An arginine lies on a helix of the YCII-related domain-containing protein from Actinomycetes, a positive charge in a site otherwise made largely of acidic and nonpolar side chains. The binder directed at this site is a nanobody of 125 residues. All structures and outcomes described here come from computational prediction, and none has been measured in an assay.

The target sequence is: MFVITLSYVADLDRIDEAMDDHREWVDGQFEDGVFVASGAMVPRTGGVILAAGLERPELEARLALDPFQQKGLAEYTIVEFAPRKVVPGLERLQA

The starting nanobody, numbered sequentially and not by an antibody scheme, is: QVQLVESGGGVVQPGRSLRLSCAASGSGFRPLYAGWYRQAPGKQRELVASIVIESGRTNYADSVKGRFTISRDNSKNTMYLQMNSLKPEDTAVYYCYALARPLSPGRRRKTSLYWGQGTQVTVSS

Predicted complex (target, then binder):
Amino acid sequence: MFVITLSYVADLDRIDEAMDDHREWVDGQFEDGVFVASGAMVPRTGGVILAAGLERPELEARLALDPFQQKGLAEYTIVEFAPRKVVPGLERLQA
Amino acid sequence: QVQLVESGGGVVQPGRSLRLSCAASGSGFRPLYAGWYRQAPGKQRELVASIVIESGRTNYADSVKGRFTISRDNSKNTMYLQMNSLKPEDTAVYYCYALARPLSPGRRRKTSLYWGQGTQVTVSS
Repeated sequence: MFVITLSYVADLDRIDEAMDDHREWVDGQFEDGVFVASGAMVPRTGGVILAAGLERPELEARLALDPFQQKGLAEYTIVEFAPRKVVPGLERLQA
Repeated sequence: QVQLVESGGGVVQPGRSLRLSCAASGSGFRPLYAGWYRQAPGKQRELVASIVIESGRTNYADSVKGRFTISRDNSKNTMYLQMNSLKPEDTAVYYCYALARPLSPGRRRKTSLYWGQGTQVTVSS
């Protein structure tokens, strides 16, 4: 399982201009079943993504297609962990 | 059914060149992102080179920048890795891979990662 942080490296005006394309890409990852959660950081300096059910090479390939990455608008950090414990109903995260 | 097949590996002396090929069979797939990984004995797999298909944006590991070049020929559905100035530390099994969506008529086709079987590159005196 992966925790991905996106840190914005451009002005919010440029982020907002690319936001629709970014969200479309995010929606595609949810449709493929590889993203399980995503949202804006508080305060709004970036985003956080939870991904599961894939290996690191596939995750990196998918992130390279993010419009924010392709336009140089954000930098990514990937943390992989093995979820030893989940609440009832979230067992898919341990796959 | 998509299969990726590598070729062009071999044994060469340091300072020489090799060109690896990765051909896709079963022409019913459209790559979005493709590249090369390698794995040396006793080491983890590492990314060597990659390309975003739509934009042509490339990325290289620091250890191969300026020596290796990734390219593709869409008419032959083939990707290449030109490896110049080879060093003993480049010795590894080289794997091509592609993130792609199958071009089948079904609506539930997911983008998936496809791997080749690997080709050995040995750089030795």

Each mutant is made from, and compared with, the best design so far, called the reference. Replacements are always in the binder.

Assessed in the model, S112R performs like the reference. Serine and arginine at this CDR3 position both only graze the target's Glu58 and Arg62, so the new charge appears to have little to act on. Ser112 stays.

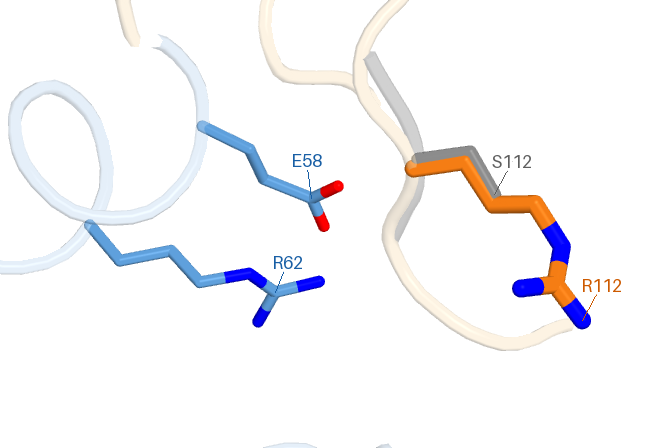
S112R beside the target's Glu58 and Arg62, with the old side chain in gray, the new one in orange and target residues in blue. Each close-up shows one of several predicted models, with close polar atoms joined by dashes; some don't hold up in repeat predictions, and the text doesn't count them.

The binder with S55T is predicted to match the reference. Either CDR2 side chain just brushes the target's Gln70. The binder's Arg57 gains a hydrogen bond to the Gln70 backbone without evident benefit, and Ser55 is retained.

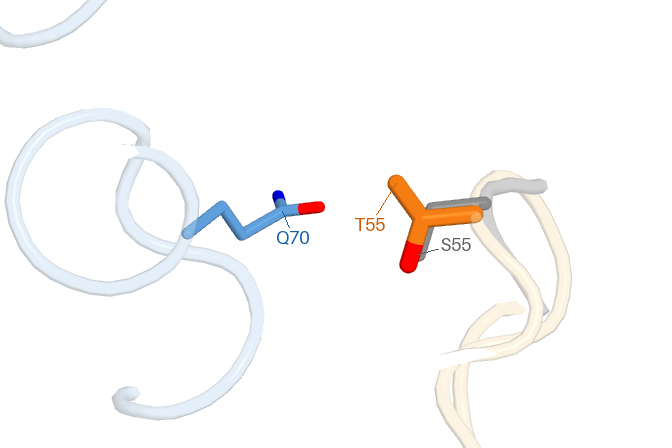
S55T beside the target's Gln70.

With L99Y/T111E in place, predicted binding falls. In CDR3, Tyr99 keeps leucine's packing on the target's Ala61 and Arg62 and reaches Leu65, but Glu111 loses threonine's backbone hydrogen bond to Arg62. The binder's Lys110 also leaves the target's Asp32, while its Arg109 approaches the like charge of Arg62. Either replacement could be responsible, and neither is kept.

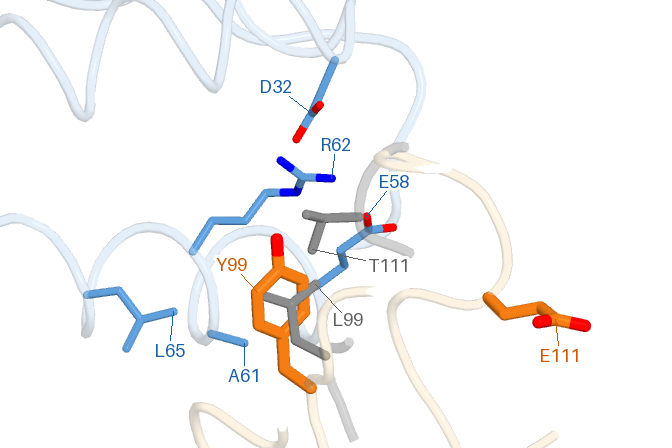
L99Y/T111E with the target's Asp32, Ala61, Arg62 and Leu65.

On assessment, L99G is predicted to underperform the reference by far, and the complex cannot be modelled with confidence. Glycine removes the side chain that rests on the target's Ala61 and Arg62, probably leaving a gap and loosening CDR3. Leu99 stays.

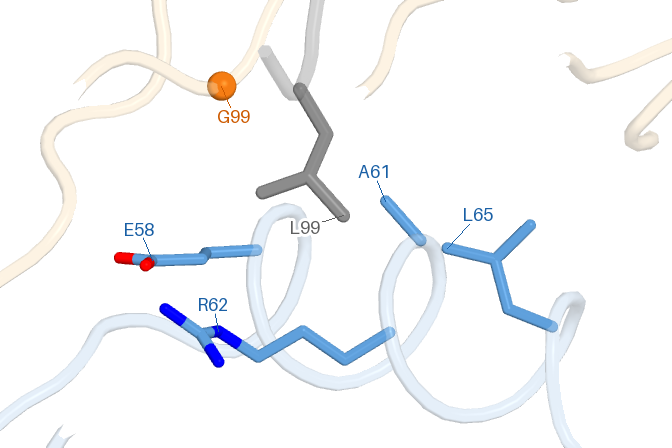
L99G with the target's Ala61 and Arg62.

The binder with L32Y/Y33S underperforms the reference in the prediction. In CDR1, Tyr32 packs on the target's Leu65 as leucine does. Ser33, however, only skims Ala61 and Leu65, where tyrosine covers these and Ala64. Lost nonpolar packing is a plausible cause, though the replacements are not separated, and both are dropped.

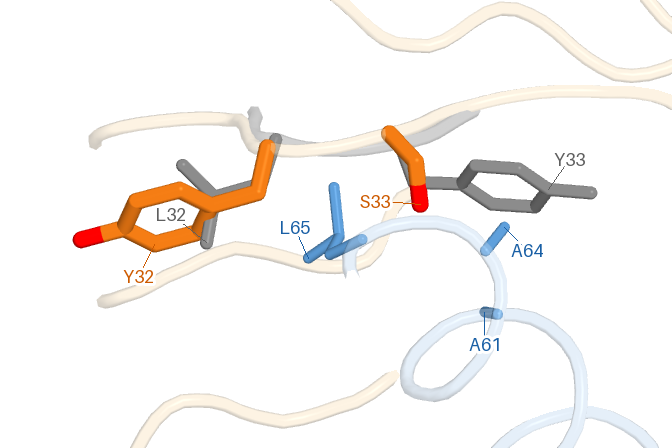
L32Y/Y33S with the target's Ala61, Ala64 and Leu65.

With Y33V in place, predicted binding rises. Valine keeps the packing on the target's Ala61 and Leu65, and the binder's Val52 takes over the contact with Ala64. A compact nonpolar group seems sufficient for this patch and may let CDR2 settle closer. This mutant becomes the reference.

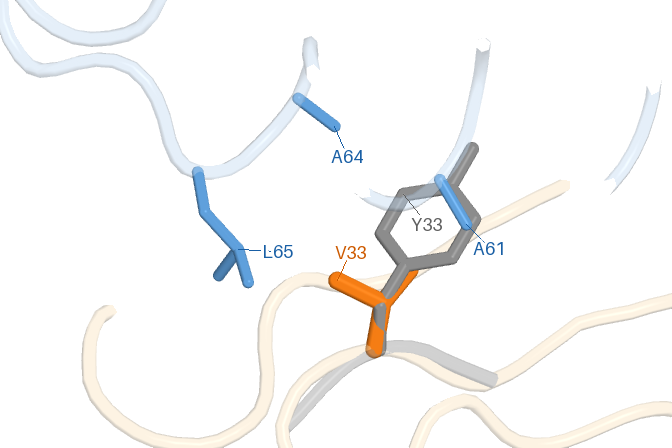
Y33V with the target's Ala61, Ala64 and Leu65.

When assessed, L99R/T111S falls far short of the reference in predicted binding and has no reliable docked position. Both original residues engage the target's Arg62, and an arginine at 99 could repel it, although this pair cannot assign the blame. It is discarded.

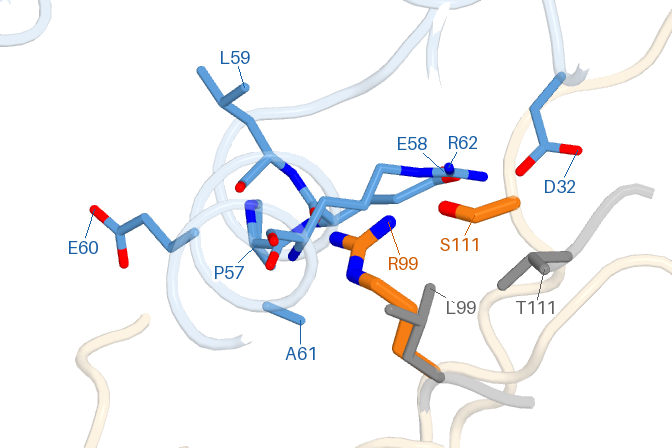
L99R/T111S laid onto the earlier design's pose, with the target's Asp32, Ala61 and Arg62.

The binder with T111W/L113K is expected to bind far more weakly than the reference, and its placement is uncertain. A bulky ring arrives where the binder's backbone bonds to the target's Arg62, and a charge replaces the CDR3 leucine lying on Pro57 and Glu58. Either could be disruptive, and neither is adopted.

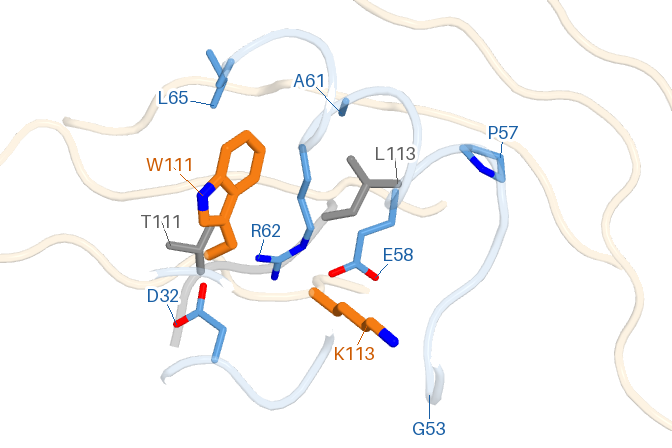
T111W/L113K with the target's Pro57, Glu58 and Arg62.

With V52Y/L99H in place, predicted binding falls steeply and no dependable complex emerges. Rings replace the aliphatic side chains that meet the target's Ala64 (position 52) and its Ala61 and Arg62 (position 99), and may fit poorly at either place. The reference stands.

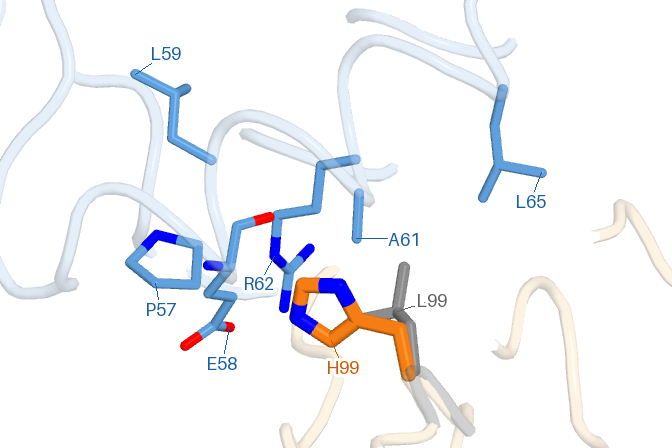
L99H laid onto the earlier design's pose, with the target's Ala61 and Arg62.

Assessed next, R108P is predicted to perform like the reference. Proline gives up the CDR3 arginine's salt bridge to the target's Glu31 and makes no lasting contact, which suggests that the bridge contributes little. Arg108 remains.

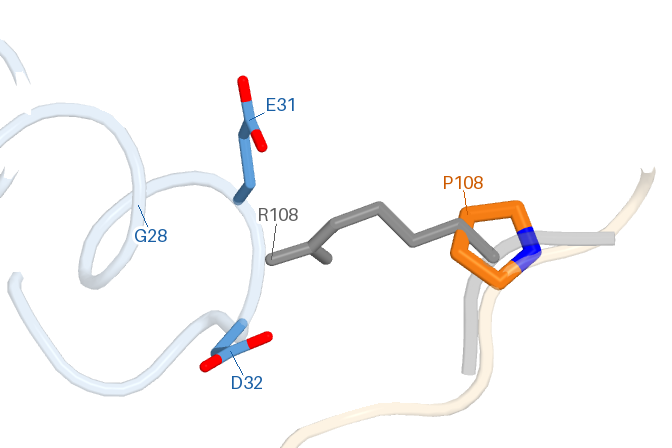
R108P with the target's Gly28, Glu31 and Asp32.

The binder with V52Y alone is predicted to underperform the reference severely, again with no trustworthy pose. Valine sits against the target's small Ala64, where tyrosine probably lacks room. This replacement could by itself account for the V52Y/L99H result, so the effect of histidine remains unknown. Val52 stays.

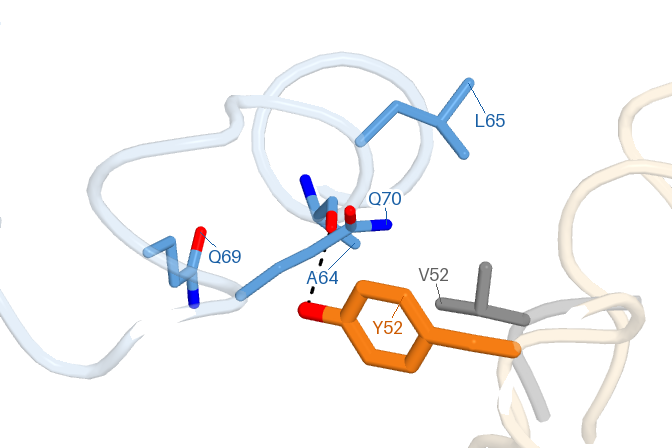
V52Y with the target's Ala64, Leu65 and Gln70.

With R57I/T111S in place, computed binding rises. In CDR2, Ile57 packs on the target's Gln70 without arginine's hydrogen bond to its backbone, and the binder's Val52 now meets Gln70 too. Ser111 keeps the backbone bond to the target's Arg62 and adds side-chain bonds to Asp32 and Arg62. The binder's Arg108 gains packing and a hydrogen bond at the target's Gly28, while its Lys110 loses a bond to the Asp32 backbone. The credit cannot be divided, and the pair is carried into the new reference.

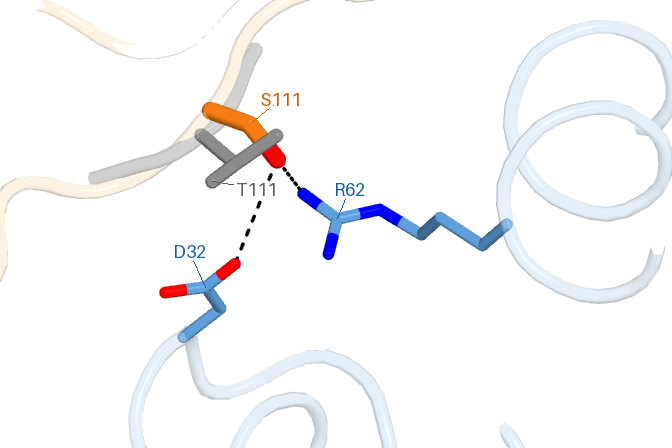
T111S with the target's Asp32 and Arg62.

Assessed on its own, L99R is predicted to bind far worse than the reference and cannot be placed with confidence. Ser111 is present in both, so arginine alone suffices for the loss, presumably by putting a long, positive side chain against the target's Ala61 and Arg62. Leu99 is retained.

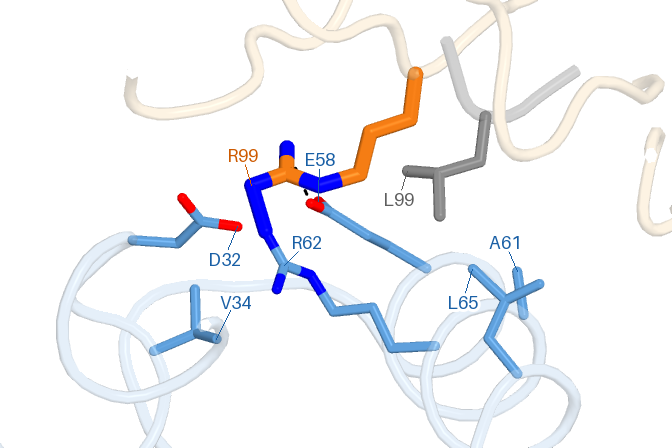
L99R with the target's Ala61 and Arg62.

The binder with V33F/S111A matches the reference in the model. Phe33 packs on the target's Ala61 and Ala64 but misses Leu65, and the binder's Val52 leaves Gln70. Ala111 preserves only the backbone bond to the target's Arg62. Unless the effects cancel, a ring is tolerated at 33 and the hydroxyl at 111 is dispensable. The reference is unchanged.

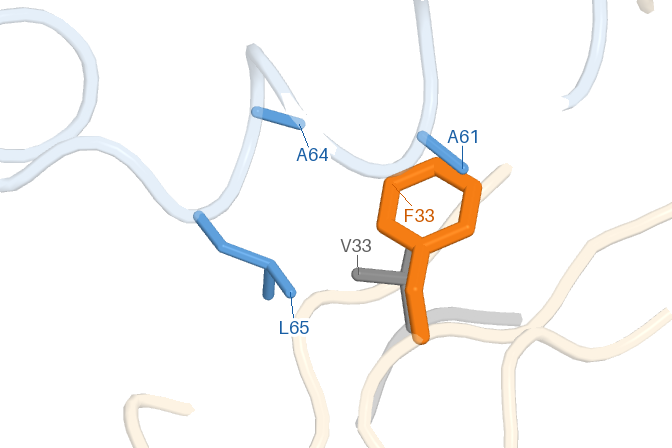
V33F with the target's Ala61, Ala64 and Leu65.

With L32E/K110R in place, predicted binding rises. The binder's Glu32 packs on the target's Leu65 as leucine does, so its contacts offer no explanation. Arg110 keeps lysine's packing on the target's Asp32 and adds a salt bridge to Glu58, at the price of nearing the positive Arg62. Neither replacement is isolated, and both enter the reference.

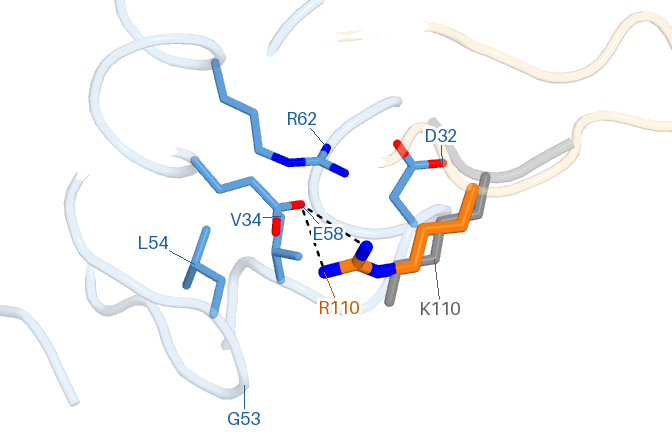
K110R with the target's Asp32, Glu58 and Arg62.

On assessment, L99V underperforms the reference in predicted binding. Valine still packs on the target's Ala61 but no longer on Arg62, suggesting that leucine's reach matters as well as its nonpolar character. Leu99 stays.

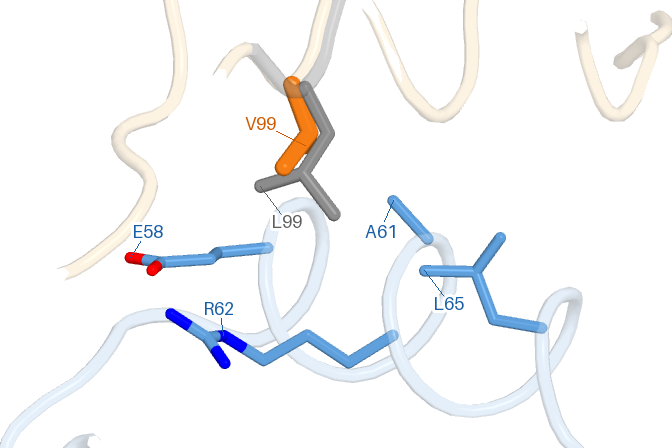
L99V with the target's Ala61 and Arg62.

The binder with L99E/L113K is predicted to fall far below the reference, with no credible pose. The new charges might seem to complement the target's Arg62 and Glu58, but they remove the leucines that cover Ala61 and Pro57, and burying charge is generally costly. Their separate effects are unknown, and both are rejected.

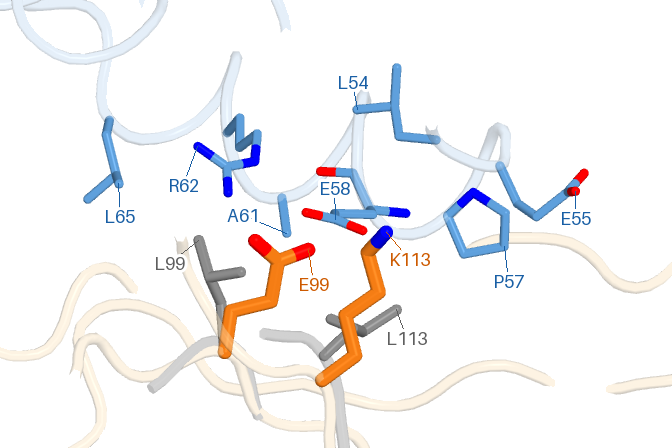
L99E/L113K laid onto the earlier design's pose, with the target's Pro57, Glu58, Ala61 and Arg62.

With N59A/R108H in place, computed binding stays level. Ala59 in CDR2 loses only a glancing contact with the target's Gln69. His108 packs on the target's Glu31 and hydrogen-bonds to Asp32, but lacks arginine's salt bridges to them and its hold on Gly28. The binder's Ser111 trades its side-chain bond to Arg62 for a backbone bond to Asp32. Position 108 again looks tolerant, and the pair is not kept.

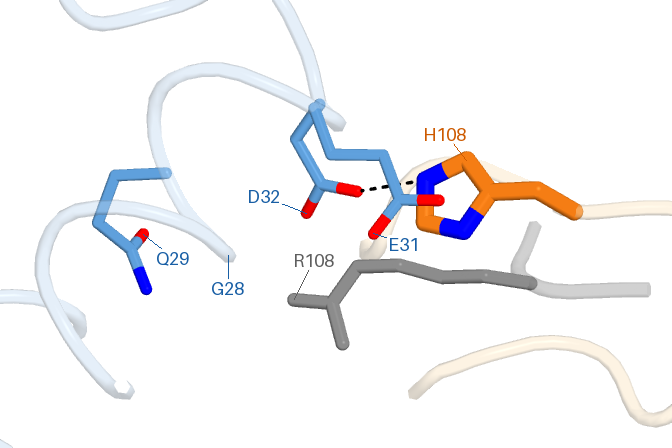
R108H with the target's Gly28, Glu31 and Asp32.

Assessed together, S55T/R110K is predicted to perform like the reference, which is retained. Thr55 hydrogen-bonds to the target's Gln70 just as serine now does. Lys110 still packs on the target's Asp32, losing both the bridge to Glu58 and the close approach to Arg62. These may offset each other, so the earlier gain cannot simply be credited to the salt bridge.

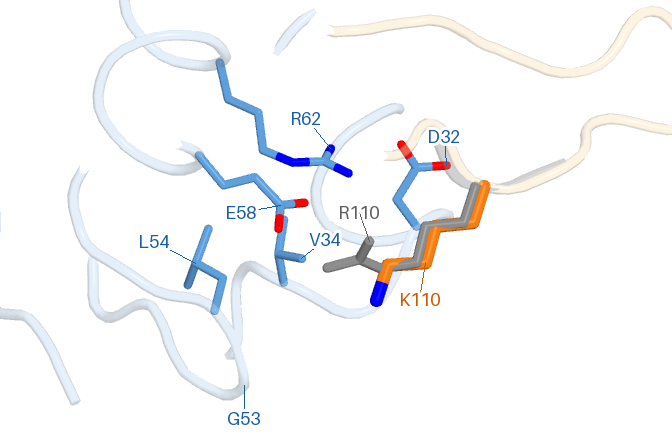
R110K with the target's Asp32, Glu58 and Arg62.

The best design overall carries L32E/Y33V/R57I/K110R/T111S. It is predicted to bind far better than the starting nanobody, through a confidently modelled interface.

Its sequence is: QVQLVESGGGVVQPGRSLRLSCAASGSGFRPEVAGWYRQAPGKQRELVASIVIESGITNYADSVKGRFTISRDNSKNTMYLQMNSLKPEDTAVYYCYALARPLSPGRRRRSSLYWGQGTQVTVSS

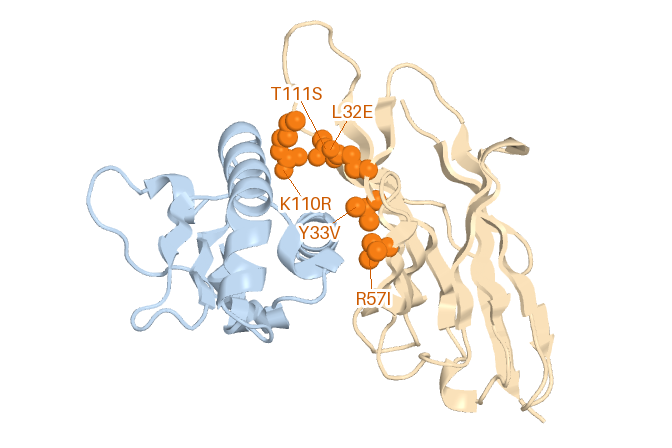
The final complex, with the target in pale blue, the binder in pale orange and the side chains that differ from the start as orange spheres.

For this target, the predictions favor close-fitting nonpolar side chains along the helix from Pro57 to Leu65. The binder's Leu99, on the target's Ala61 and Arg62, has the strongest support: glycine, valine and arginine each lower predicted binding, and no pair that replaces it holds level. Valine suits position 52, against the target's Ala64, and tyrosine there is to be avoided. At 33, valine is favored over tyrosine, while phenylalanine appears tolerable. The binder's Leu113 and framework residues Tyr37 and Trp115 cover the target's Pro57, with Tyr37 also bonding to Glu60. The framework pair is untested, and lysine at 113 occurs only in much poorer double mutants.

Around this core, the predictions favor a small residue at 111 that preserves the backbone hydrogen bond to the target's Arg62, whereas glutamate and tryptophan there appear only in pairs that fare worse. Ile57 against the target's Gln70 and Glu32 against its Leu65 belong to favored pairs, without individual proof. The binder's Arg101, Arg108 and Arg110 face the acidic Glu31, Asp32 and Glu58 of the target, yet the salt bridges from 108 and 110 can be lost with little predicted change, and positions 55, 59 and 112 seem similarly permissive. The predictions thus favor preserving the fit of the nonpolar core over adding charge at its edge.